The binder covers a patch of loops and neighbouring strand and helix on a KTSC domain-containing protein from Methanomicrobiales. This surface offers prolines and other nonpolar side chains, a few acidic groups, and a stretch of exposed backbone.

Target sequence: MNMVWDRHVSNGIRELGYDVETHTLAVVFPGKKTVLHAPVPYELYASLFHSYNPERVYRETIKDKIPVVTAR

Starting nanobody (VHH): EVQLVESGGGLVQPGRSLTLSCAASGFTVSDYIMGWYRQAPGKQRELVAAIYLDVEAYADSVKGRFTISRDNAKNSIYLQMNSLRPEDTALYYCARIYVGRYYPTPDVWGQGTQVTVSS

In silico complex, binder last:
Amino acid sequence: MNMVWDRHVSNGIRELGYDVETHTLAVVFPGKKTVLHAPVPYELYASLFHSYNPERVYRETIKDKIPVVTAR
Amino acid sequence: EVQLVESGGGLVQPGRSLTLSCAASGFTVSDYIMGWYRQAPGKQRELVAAIYLDVEAYADSVKGRFTISRDNAKNSIYLQMNSLRPEDTALYYCARIYVGRYYPTPDVWGQGTQVTVSS
């Protein structure tokens, strides 16, 4: 797994990571653990990163719609 | 011809287990994102598990109970469903998924296999 990390994110999300090979998105929340989702298209990751409100985009398009990666 | 064929569905009591199988032909399963969708009566089709390379992912509603696996020699994927509940009642579909622009997009579907969990 080959994550590229981006730390320029707004209040609701601290960091984003993305692995283009496995289409895996990592979302790091303030004061919370990291949640991984797959399969996430690159353009959806990019829209999240560039969004004025990344947390809202995450809740509406990723959370509860794209499965959560387990550690195995 | 590209094809997916599911099997293993049935009627089971709550708390029991079932294993679904999906045999692929016309392509190699390890080259693609593969997943299991389900559609309960009156609901939209939802992606419950996906597998690609060393990554497995699950919907929260099935995490800890369902396990997706791939057998490359048999060109097949499986869904082990443990601790079944009435709300798992659905038509289960195997799918080949390509990564579309904004959504994971199935481009090959199986015919579906019915799972009914009832007393």

Residues are numbered sequentially along each chain, not by an antibody scheme. At the start, the binder's CDR2 pairs with the backbone of target V68 and T70, CDR1 meets target P39, and CDR3 lies across target H23, P39, P41 and E43. Every structure here is predicted, and every binding outcome is inferred from those predictions rather than measured.

## L53V

What happens when L53V shortens a CDR2 side chain? The mutant is expected to be a weaker binder, so the starting design remains the running best. Leucine rests against target E21, whereas valine only grazes target T22, probably because it lacks the reach.

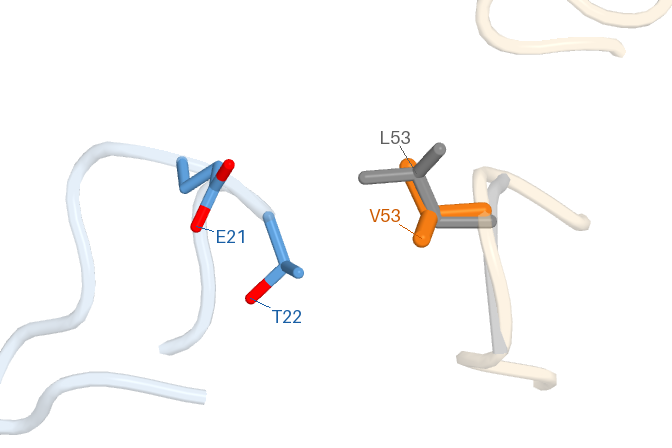
L53V beside target E21 and T22, with the old side chain gray, the new one orange and target residues blue. Only one of the repeated predictions is pictured each time, with dashes for its possible hydrogen bonds; some don't hold up in repeat predictions, and the text doesn't count them.

## A57S

Does adding a hydroxyl in CDR2 with A57S matter? A stronger binder is expected, and this becomes the running best. Alanine sits among target A38, P67 and V69. Serine still meets target P67 and V69, adds V68, and hydrogen-bonds to the backbone of A38. It seems small enough to fit while supplying a polar partner for that backbone.

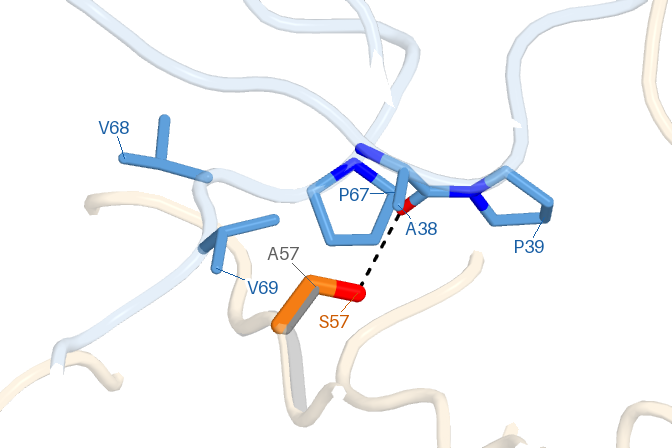
A57S among target A38, P39, P67, V68 and V69.

## Y103W

How does a larger CDR3 ring, Y103W, fare? Expected binding is about the same as for the running best, and the edit is not kept. Tyrosine brushes target P41, while tryptophan lies against target L44 and T61. The contacts do not explain why this closer fit brings no gain.

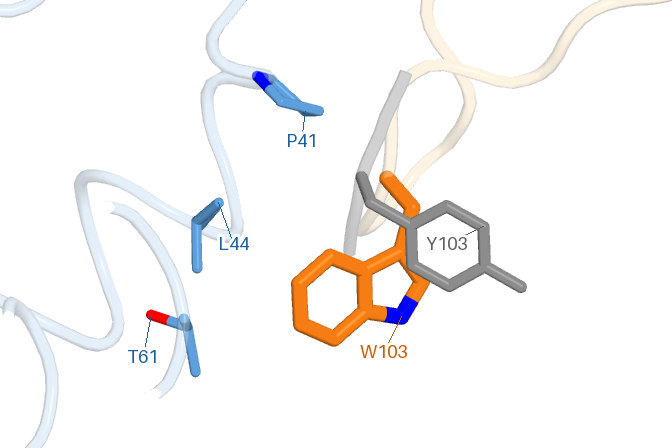
Y103W with target P41, L44 and T61.

## I33W

What does I33W do in CDR1? It is expected to make a stronger binder, and joins A57S in the running best. Isoleucine contacts target P39. Tryptophan covers target A38 as well and hydrogen-bonds to target H23, while binder V99 gains contact with target P39. A broad ring bearing an NH group plausibly suits a proline surface with a histidine beside it.

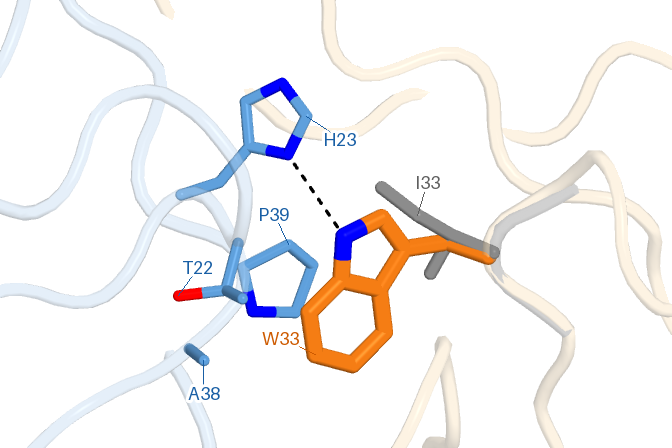
I33W with target T22, H23, A38 and P39.

## R101K

What if R101K exchanges one positive CDR3 residue for another? The mutant is expected to bind about as well as the running best, which keeps arginine. Both side chains lie against target E43, which may explain the tie. A new hydrogen bond between the backbones of binder K101 and target L44 brings no evident benefit.

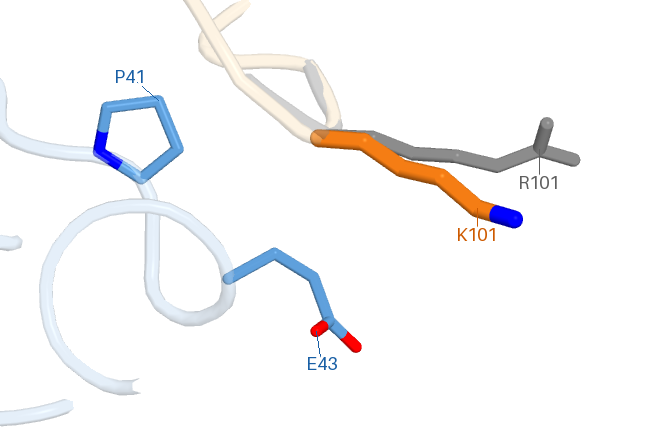
R101K near target P41 and E43.

## Y58R

How does Y58R affect CDR2? No real change in binding is expected, and tyrosine stays. Either residue leans on target T70 and forms a backbone hydrogen bond with target V68. That bond needs no particular side chain, which probably helps the position tolerate such different chemistry.

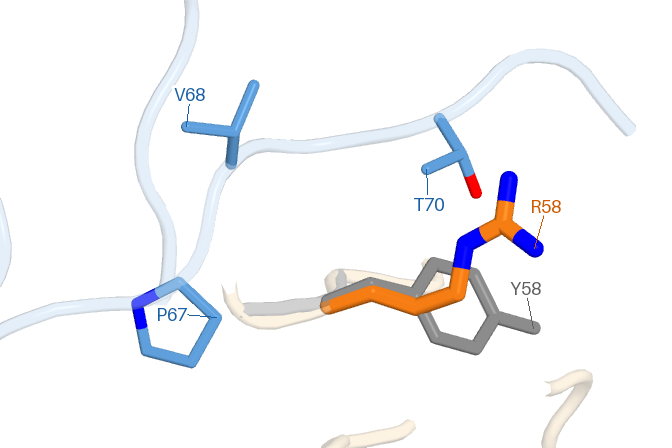
Y58R alongside target P67, V68 and T70.

## Y52K

What follows when Y52K puts a positive charge in CDR2? The result is expected to be a weaker binder and is set aside. In the running best, tyrosine only skims target E21 and T22, and lysine is similarly loose against target E21 and H23. Although the glutamate is nearby, no salt bridge appears to make up for losing the ring.

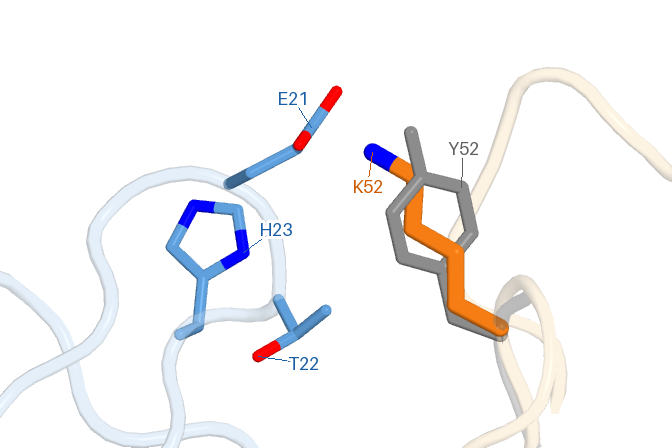
Y52K near target E21, T22 and H23.

## Y52R

And with arginine there, in Y52R? This mutant is also expected to be a weaker binder than the running best, so tyrosine remains. Its light touch on target E21 and T22 gives way to arginine's marginal contact with E21. These faint contacts do little to explain the loss.

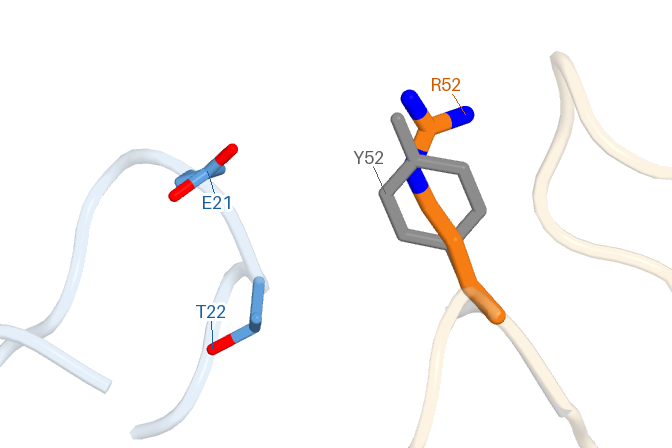
Y52R beside target E21 and T22.

## D54N

Does removing a CDR2 charge with D54N make a difference? Binding is expected to be essentially unchanged, and the edit is left out. Aspartate has no consistent target partner, and asparagine just reaches target T22. The position appears too peripheral for this swap to count.

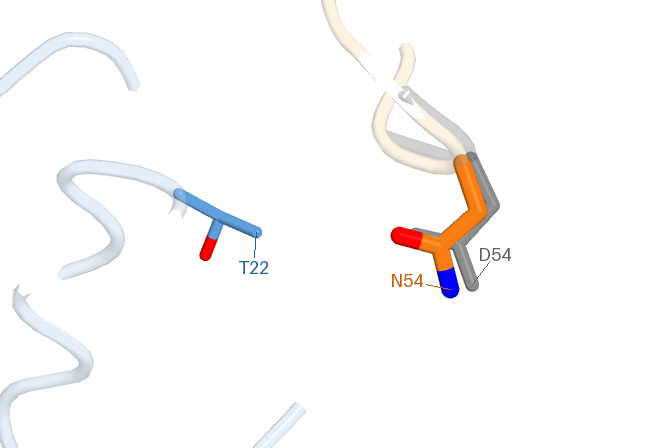
D54N next to target T22.

## I97W

What comes of adding bulk to CDR3 with I97W? A weaker binder is expected, and the running best stands. Isoleucine makes no lasting contact with the target. Tryptophan reaches target P39, but binder V99 loses its hold on that proline, suggesting that the ring displaces a useful neighbour.

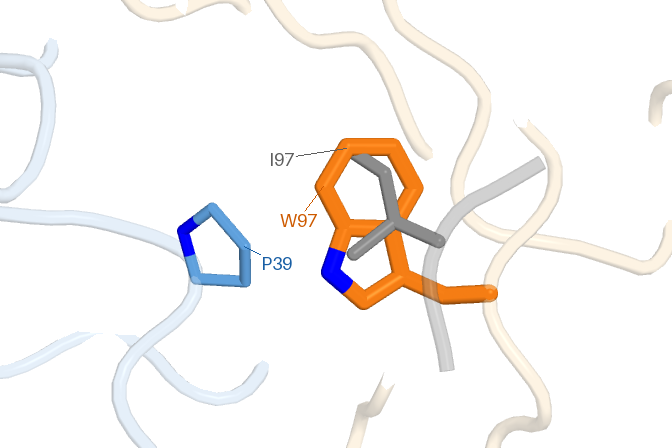
I97W with target P39.

## S57W

How does CDR2 respond to S57W? The mutant is expected to be a far weaker binder, so serine is retained. Tryptophan still touches target P67 and V69, but hydrogen-bonds to the backbone of target V68 instead of A38. Binder Y58 loses its backbone bond to target V68, and framework residue L47 of the binder leaves target P67.

Binder Y52 gains contacts with target E21 and T22, binder L53 meets target T22, and binder D60 moves away from the like charge of target D64, yet these changes do not compensate. The large ring probably forces CDR2 out of its close fit.

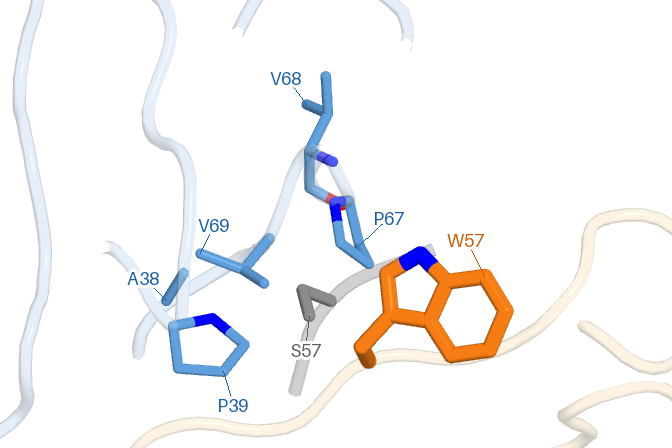
S57W among target A38, P39, P67, V68 and V69.

## P104E

What if P104E replaces a CDR3 proline with an acid? The mutant is expected to be a comparable binder and is not carried forward. Proline contacts target P39 and P41, while glutamate keeps only P41. Binder V99 loses target P41, but binder R101 gains backbone hydrogen bonds with target Y42 and E43 and settles against Y42. The gains and losses may cancel.

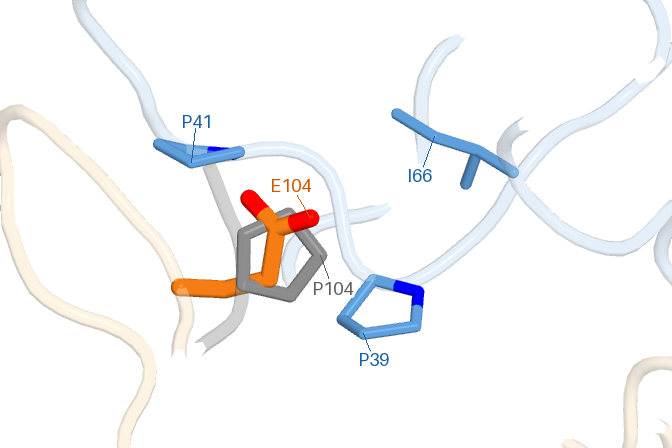
P104E with target P39, P41 and I66.

## Y52E

How does a negative charge in CDR2, Y52E, compare? It is expected to give a weaker binder than the running best and is dropped. Glutamate grazes target E21 and H23 where tyrosine grazes E21 and T22, and binder P104 picks up target I66. Repulsion from target E21 cannot explain the whole series, since lysine and arginine also lose. An uncharged aromatic ring may instead help support the loop.

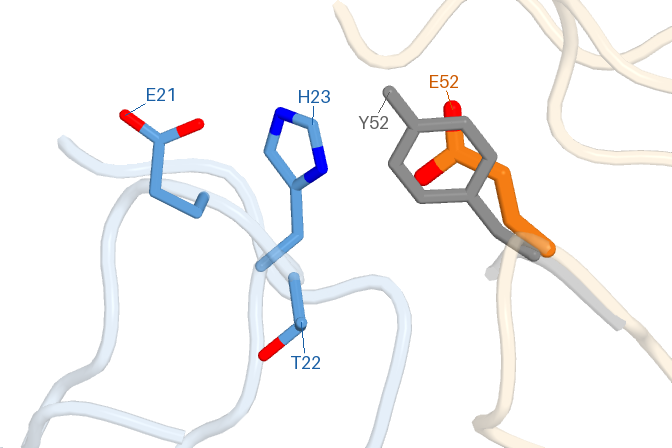
Y52E near target E21, T22 and H23.

## S57K

What does a long, charged side chain do in CDR2, as in S57K? A much weaker binder is expected, and serine stays. Serine bonds to the backbone of target A38 and nestles against target P67, V68 and V69. With lysine, the binder cannot be placed reliably, so its contacts are unknown. Together with S57W, this suggests a site with little spare room.

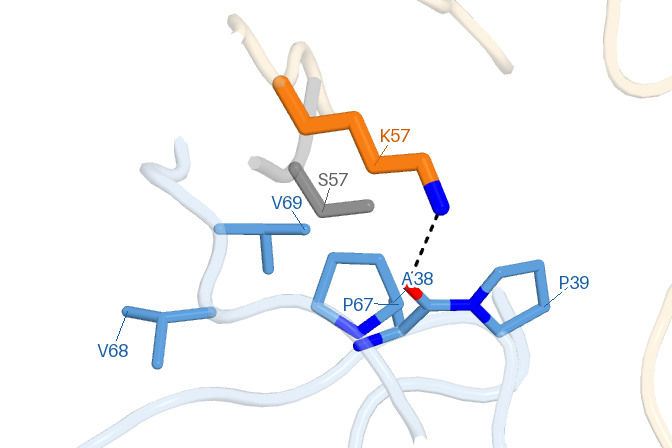
S57K with target A38, P39, P67, V68 and V69.

## I97Y

How does tyrosine fare in CDR3 with I97Y? This mutant is expected to be a far weaker binder, leaving the running best unchanged. Unlike isoleucine, tyrosine presses against target P39, and binder V99 again loses that contact. Both aromatic edits may crowd the loop, though the contacts do not show why tyrosine costs more than the larger tryptophan.

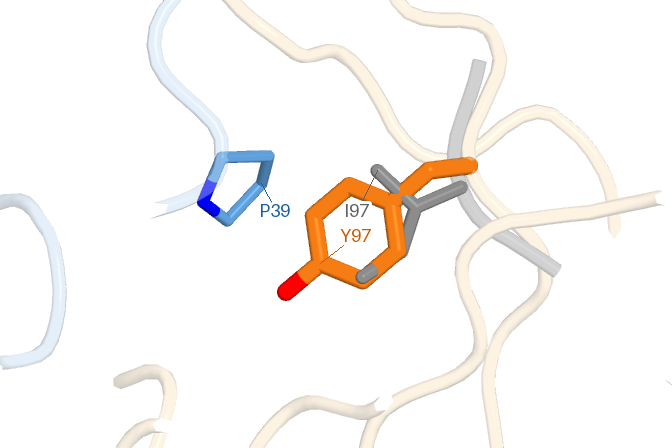
I97Y beside target P39.

## R101G

What happens when R101G removes a CDR3 side chain altogether? The mutant is expected to be a stronger binder and becomes the running best. Arginine lies against target E43, while glycine hardly meets target P41 and E43. Elsewhere, binder Y103 gains a hydrogen bond to the backbone of target T61 and contact with target I66, and binder W33 settles against target H23. Binder V99 gives up target P41. Since lysine merely matches arginine, shedding a long, charged side chain or gaining flexibility may let the loop seat better.

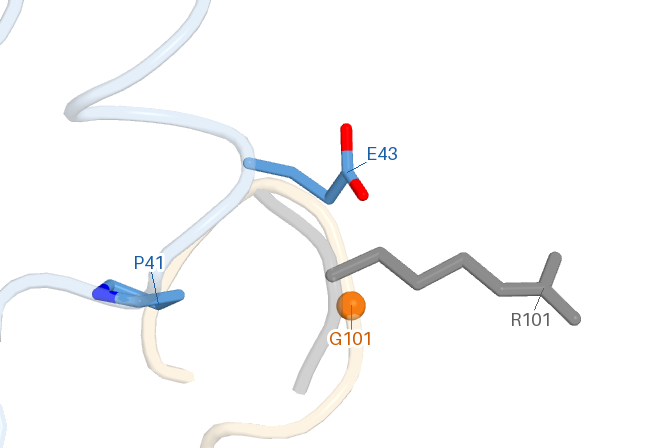
R101G near target P41 and E43.

## The overall best

The best design carries I33W+A57S+R101G and is expected to be a far stronger binder than the start, with a confidently predicted interface.

Final sequence: EVQLVESGGGLVQPGRSLTLSCAASGFTVSDYWMGWYRQAPGKQRELVAAIYLDVESYADSVKGRFTISRDNAKNSIYLQMNSLRPEDTALYYCARIYVGGYYPTPDVWGQGTQVTVSS

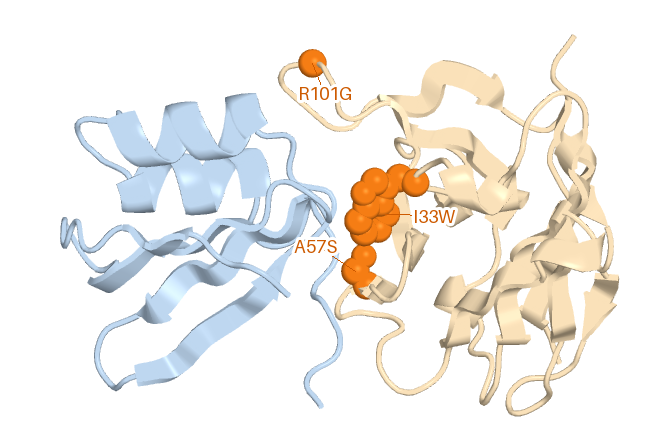
The whole final complex, with the target pale blue, the binder pale orange and the side chains that differ from the start as orange spheres.

## What does this target want from a binder?

The predictions favor a broad aromatic hydrogen-bond donor at binder position 33, against target H23, A38 and P39, and a small hydroxyl at binder position 57, facing the backbone of target A38. On either side of that serine, binder E56 and Y58 pair with the backbone of target T70 and V68. Binder L47 and V55 add nonpolar contact.

In CDR3, they favor glycine at 101, with binder Y102 hydrogen-bonding to target S47, binder Y103 to target T61, and both rings meeting target L44. Binder V99 and P104 cover target P39 and P41, respectively, although glutamate is tolerated at 104.

They also favor keeping binder Y52, L53 and I97, even though these make little direct contact in the final complex. They argue against large side chains at 57, aromatic rings at 97, either charge at 52, and shortening 53 to valine.